# Recognizing exposed hydrophobic groups on an SRPBCC family protein

Aromatic and aliphatic side chains are best buried against other nonpolar groups, whereas an exposed backbone needs hydrogen-bond partners once water is displaced. One site on an SRPBCC family protein from Actinomycetota posed both problems, with neighboring loop tryptophans close to an accessible strand.

Target sequence: MPSITVNVVLDASPEEVWADIENISTHPEWMEDAVSIAFTSDQQSGTGTEFDCATAIGPFRLTDHMEITSWVPAAEMGVRHVGLITGTGVFYLRPIGPAESATQTSFEWTERLIFPWWLGGPLGATAAKPVLRHVWRTNLKNLQQRYL

Starting 73-residue minibinder: DDRPFEELREPTRQILEIARQPGQAAFADFLVDRLETAMAARYAGASPELRRRIRERIAGLRGIVREQLAREQ

In silico complex, binder last:
């Protein structure tokens, strides 16, 4: 299963970053490919939260159905997404230096994609990696600027 | 043999959902091409009659998508 990992150092503690990103409705503010988010569950945070994400990459528009699968404050937010392309994504937050005094976060975003067989399966996913990696690196640069 | 038609159900639904989004009929048309190519390869060893039925089902889908594409132009 092909995976894509991007990283950035954020000039905020893991707790500060989490206080920002735990509000899922704000993700379109820094994710250029996320146009809008509409919750389909009663809850809006925590494991089991479900939402539809309208996604745009270049001229292409897709809607993904998302479910939060892990929720560890200041450490991990995981999702499963279903649409034309199915997969999982995880944000990992780790303090830089001692946890109690950290002023910076090592932020990692890992995605694992499953392309349908009629779109080339693993080969299609591998071919898409450079474009998707670029989009996600851009998103992380935007996230970084939120703490400057 | 109903297997090819069961395999077409979800891709057909997905392509039509995309085609209904504003400005996306051209992308949907591209996806029909990918689906046609993949199905032709997957069922290359099937009977001529089954291959014809598969092609006809995909042609129906393409017609719907191209009608939407014409409306966007």
């Amino acid at each position: 299963m092909p995976s894509i990992t991007v990283n950035v150092v954020l000039d905020a503690s893991p707790e500060e970053v989490w206080a920002d990103i735990e509000n899922i409705s704000t993700h379109p503010e820094w994710m250029e490919d996320a146009v809008s988010i509409a919750f389909t569950s009663d809850q809006q945070s925590g494991t089991g939260t479900e939402f539809d994400c309208a996604t745009a990459i270049g001229p292409f528009r897709l809607t993904d159905h998302m479910e939060i699968t892990s929720w560890v404050p200041a450490a991990e937010m995981g999702v499963r997404h279903v649409g034309l392309i199915t997969g999982t994504g995880v944000f990992y937050l780790r303090p830089i230096g001692p946890a109690e005094s950290a002023t910076q976060t090592s932020f990692e975003w890992t995605e694992r994609l499953i392309f349908p067989w009629w779109l080339g399966g693993p080969l299609g996913a591998t071919a898409a990696k450079p474009v998707l990696r670029h989009v996600w690196r851009t998103n992380l640069k935007n996230l970084q600027q939120r703490y400057l | 043999d109903d297997r090819p038609f069961e395999e077409l159900r979800e891709p057909t639904r997905q392509i039509l959902e995309i085609a209904r989004q504003p400005g996306q009929a051209a992308f949907a048309d591209f996806l029909v091409d990918r689906l046609e190519t993949a199905m032709a390869a997957r069922y290359a060893g099937a009977s001529p009659e089954l291959r014809r039925r598969i092609r006809e089902r995909i042609a129906g889908l393409r017609g719907i998508v191209r009608e939407q594409l014409a409306r966007e132009q």

All structures and binding effects described here were predicted by computation, not measured.

At the start, binder helix 2 ran from the target's strand residues F60 and R61 to its loop residues W117, W118 and L119, while helix 1 met the target's G83, L84 and W118. Each design was made from the running best, and all mutations were in the binder.

## 1. L35→N + A38→G

The L35→N + A38→G variant was predicted to bind less strongly than the starting design. In helix 2, N35 still touched target W118, but G38 lost alanine's contact with that ring and only grazed target W117. A polar amide against the indole, a missing methyl group or a less stable helix could each have contributed.

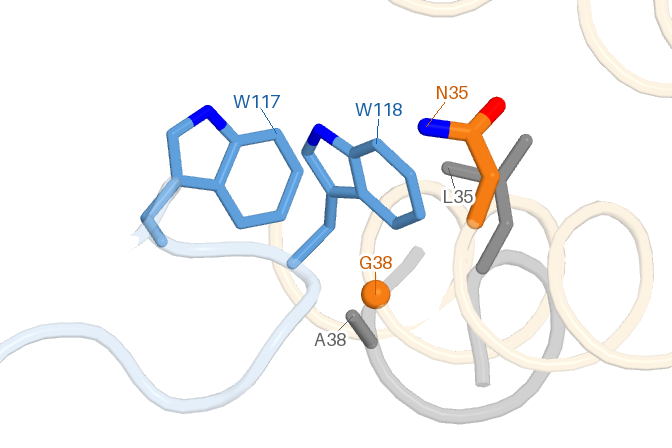
L35→N + A38→G beside target W117 and W118, with old side chains gray, new ones orange and target residues blue. These views use one predicted model apiece and draw its polar contacts as dashes; some don't hold up in repeat predictions, and the text doesn't count them.

## 2. R34→V + L35→I

Carrying R34→V + L35→I, the binder was expected to bind worse than the running best. Position 34 shifted from target L119 to W118, and I35 reached both tryptophans, but binder Q24 lost its hydrogen bond to the target's R61 backbone. That loss, or the cost of adjacent β-branched residues in a helix, may have outweighed the added packing.

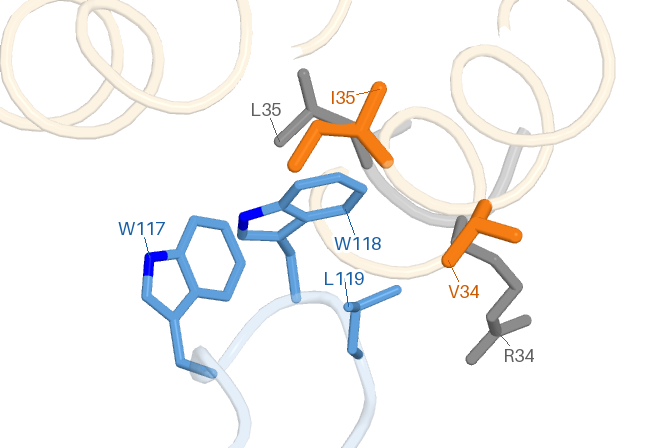
R34→V + L35→I with target W117, W118 and L119.

## 3. F30→K + A38→I

Given F30→K + A38→I, computed binding dropped sharply. In helix 2, F30 had made no lasting target contact, while A38 had rested against both target tryptophans. The mutant could not be placed reliably on the target, so its contacts offered no explanation.

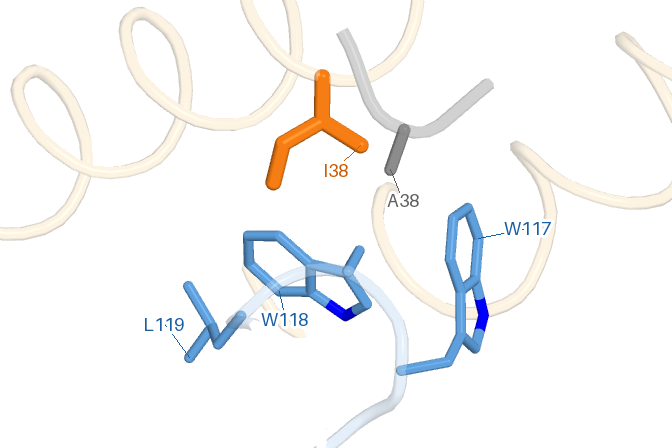
A38→I with target W117, W118 and L119.

## 4. P11→L + Q24→P

Binding was modelled for P11→L + Q24→P, which hurt it severely. P11 in helix 1 had lain against target W118, and Q24 in helix 2 had hydrogen-bonded to the target's R61 backbone. Proline cannot donate a hydrogen bond, but no dependable bound structure emerged, and the cause remained uncertain.

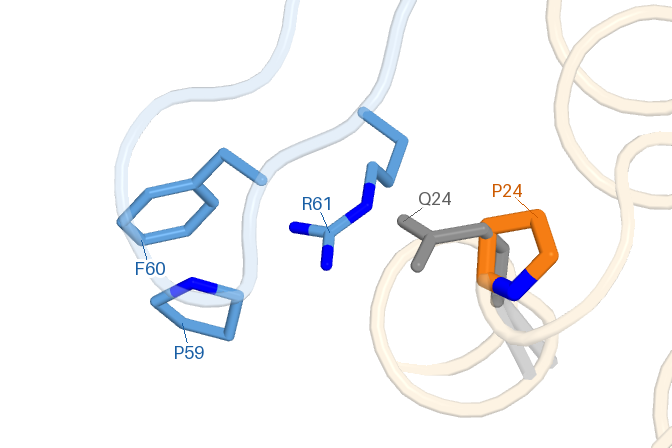
Q24→P with target P59, F60 and R61.

## 5. L35→A + A38→V

Applied to the starting binder, L35→A + A38→V yielded much looser predicted binding. A35 scarcely reached target W118, which leucine had covered, while V38 kept contact with both tryptophans. New contacts from binder E7 and P11 to target W117 apparently did not compensate for moving bulk from position 35 to 38.

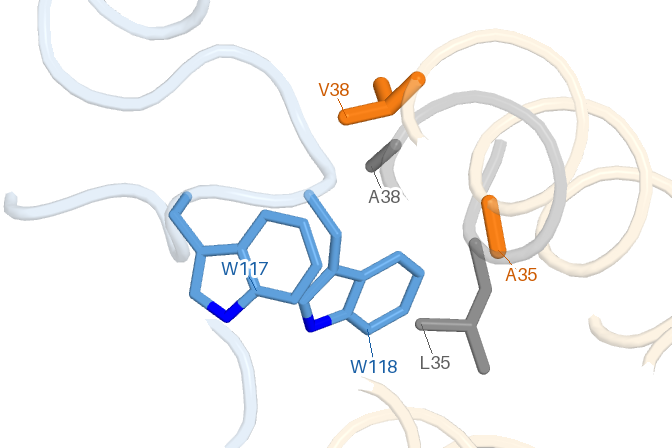
L35→A + A38→V with target W117 and W118.

## 6. F27→M

With F27→M in place, the binder was predicted to outbind the running best. Methionine retained this helix 2 position's contact with target F60, and binder F30 and R34 gained contacts with target F60 and W118, respectively. A flexible chain replacing a rigid ring may have let the helix settle more closely. This design became the running best.

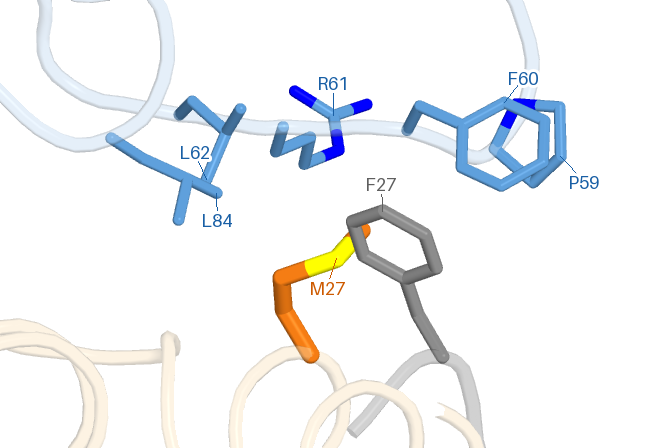
F27→M with target P59, F60, R61, L62 and L84.

## 7. A38→L

The A38→L variant was computed to bind far less strongly than the running best. Leucine touched both target tryptophans, as alanine had. Helix 1 gained contacts with them, but binder L31 parted from target L84 and L119, and binder R34 from target W118. The larger side chain probably wedged the middle of helix 2 away.

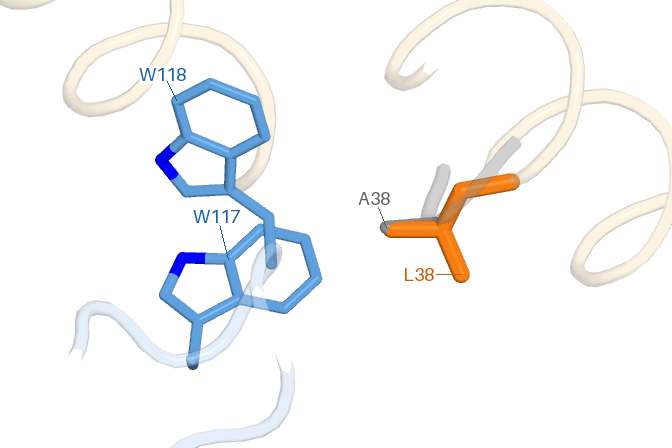
A38→L with target W117 and W118.

## 8. Q21→M + M27→L

Carrying Q21→M + M27→L, the binder was predicted to bind far worse than the running best. Binder loop residue 21 exchanged a hydrogen bond to target T63 for simple packing, while L27 kept target F60 and added L62. Either the lost polar bond or leucine's branched shape could have been responsible.

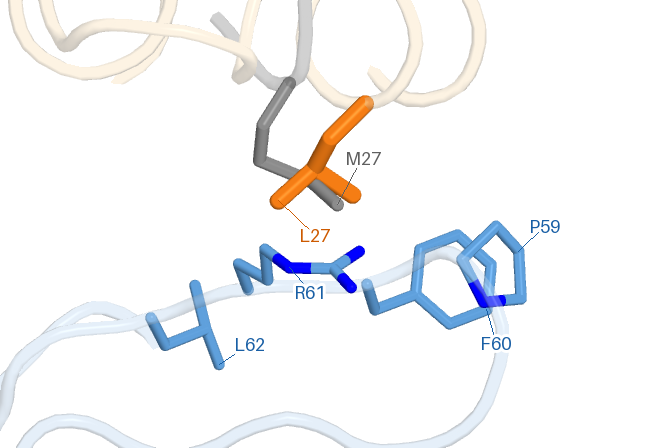
M27→L with target P59, F60, R61 and L62.

## 9. Q21→S + R34→F

Given Q21→S + R34→F, modelled binding fell. The shorter S21 lost the hydrogen bond to target T63. F34 kept arginine's target partners, W118 and L119, but binder L31 lost touch with L119. Crowding by the new ring was plausible, though its effect could not be separated from that of serine.

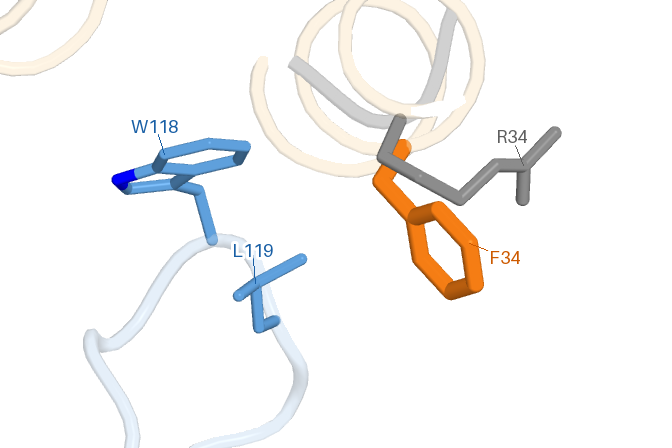
R34→F with target W118 and L119.

## 10. M27→S + R34→M

Binding was computed for M27→S + R34→M, which improved it. S27 still touched target F60 and added a hydrogen bond to the R61 backbone, while M34 covered target W118 and L119 without arginine's charge. Binder I18 and Q24 both reached target L62, and Q24 hydrogen-bonded to target T63. A small hydroxyl side chain may have allowed a closer approach to the strand, although neither mutation was tested alone. Both were carried forward in the new running best.

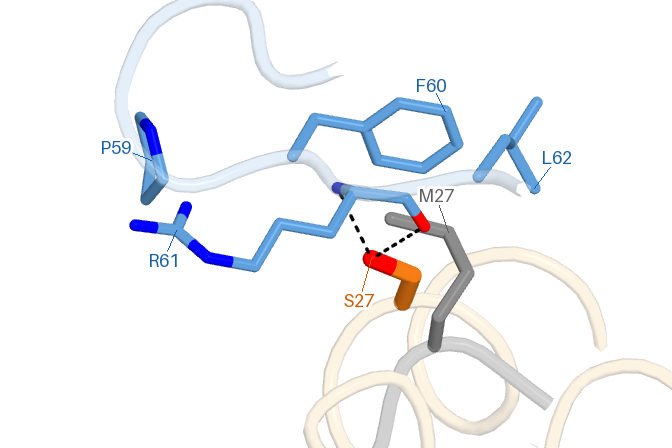
M27→S with target P59, F60, R61 and L62.

## 11. L35→D

Applied to this binder, L35→D yielded a far looser predicted complex. Aspartate remained against target W118, where leucine had been, and binder Q24 lost its packing with target R61. Burying a carboxylate against a largely nonpolar ring probably cost more than was recovered by new helix 1 contacts, including a hydrogen bond from binder Q14 to W118.

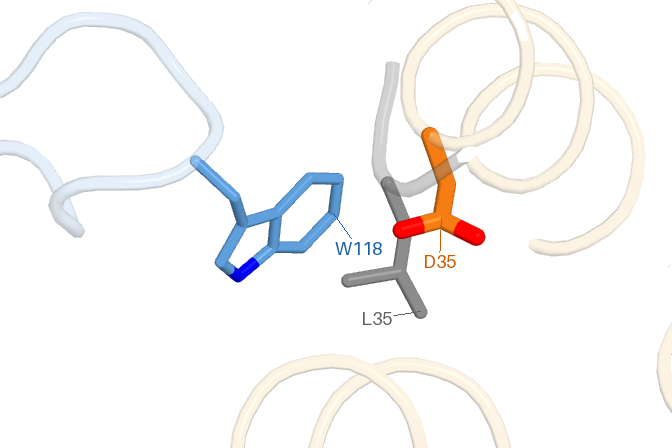
L35→D with target W118.

## 12. I15→F + L35→I

With I15→F + L35→I in place, the binder was expected to underperform the running best by a wide margin. I35 retained contact with target W118, but position 15 in helix 1 lost it. Binder I18 also separated from target L62 and L84, and binder Q24 from L62, suggesting that the altered shapes disturbed the seating of both helices.

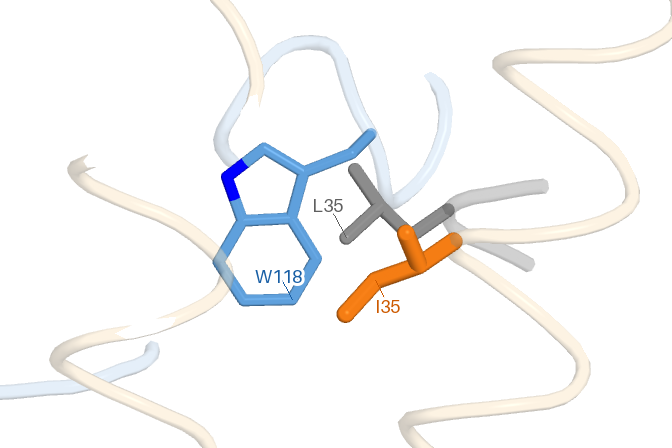
L35→I with target W118.

## 13. M34→P

The M34→P variant was predicted to bind about as strongly as the running best, which kept its methionine. Proline held on to target L119 but not W118, so the latter contact seemed dispensable here. The contacts did not explain why a residue that usually disrupts helices was tolerated.

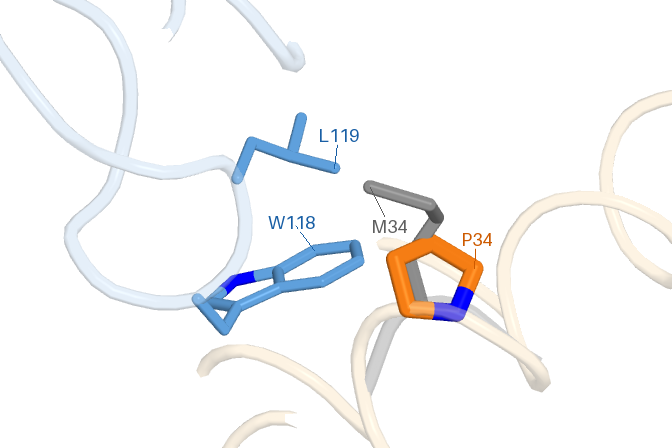
M34→P with target W118 and L119.

## 14. Q14→R + R42→Y

Carrying Q14→R + R42→Y, the binder was modelled as binding much worse than the running best. In helix 1, Q14 had rested on target L84, whereas R14 only brushed G83 and L84. In helix 2, Y42 preserved arginine's contact with target W117. Poorer packing at 14, or loss of a possible cation–π interaction at 42, may have contributed.

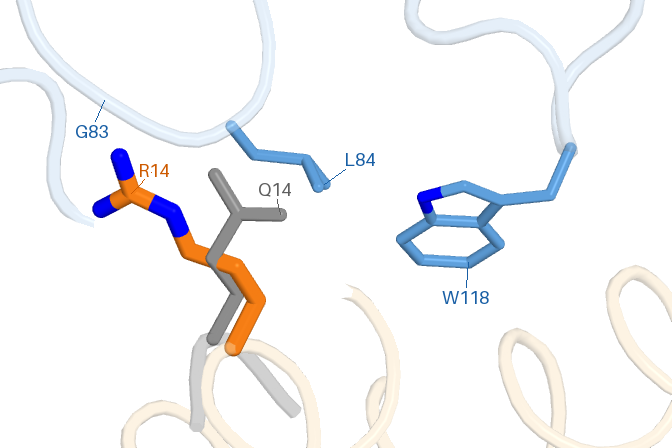
Q14→R with target G83, L84 and W118.

## 15. A38→V

Given A38→V, predicted binding declined. Alanine had touched only target W118 in the running best; valine added W117, as did binder E7, but binder Q14 lost target L84. As with leucine, extra bulk here seemed to compromise packing elsewhere.

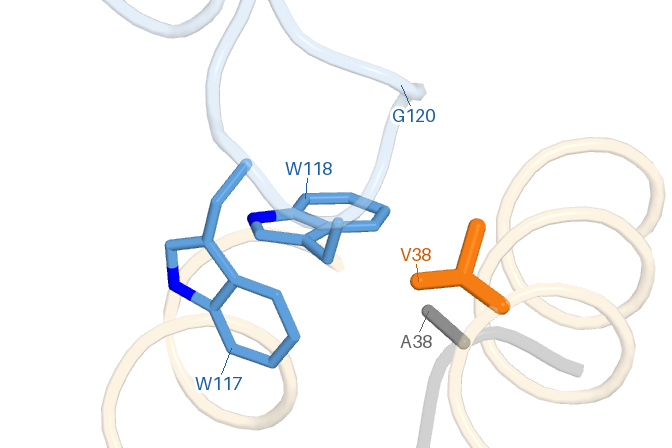
A38→V with target W117, W118 and G120.

## 16. R42→W

Binding was modelled for R42→W, which weakened it. Arginine had lain against target W117, whereas tryptophan found no stable target contact. A long, flexible, cationic side chain apparently suited that indole better than another aromatic ring did.

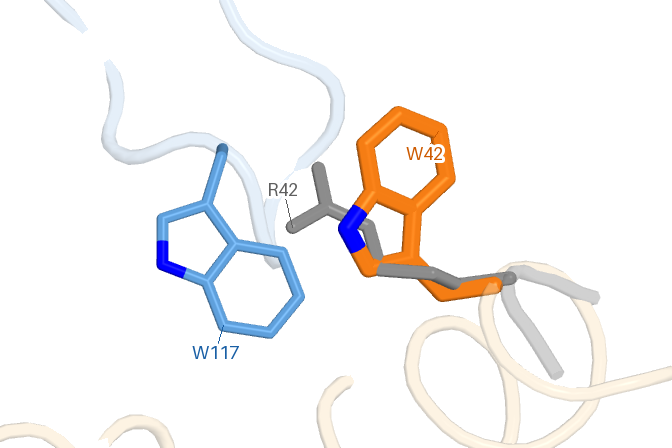
R42→W with target W117.

## What the target favored

Design 10 was the best overall, with far stronger predicted binding than the start and a confidently modelled interface. Its net mutations were F27→S + R34→M.

Final sequence: DDRPFEELREPTRQILEIARQPGQAASADFLVDMLETAMAARYAGASPELRRRIRERIAGLRGIVREQLAREQ

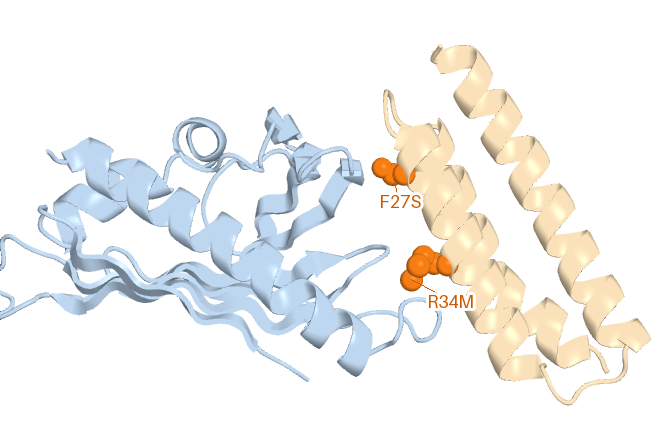
The final complex, with the target pale blue, the binder pale orange and the side chains changed by F27→S + R34→M as orange spheres.

The predictions favored a nonpolar enclosure for target W118, built from binder P11, I15, L31, M34, L35 and A38, with binder M39 and R42 against target W117. Leucine was preferred at 35, alanine at 38 and arginine at 42, while position 34 accepted methionine or proline. Binder Q14, I18 and L31 covered target L84. Along the target strand, the best design combined packing with hydrogen bonds, from a small polar S27 to the R61 backbone and from Q24 to T63.

The predictions disfavored negative charge at 35, added bulk at 38 and aromatic replacements at 42. Every design that replaced L35 or Q24 fared worse, though mostly alongside a second mutation. Added contacts alone were a poor guide: the favored binder fitted the tryptophans without crowding them and gave the strand polar partners.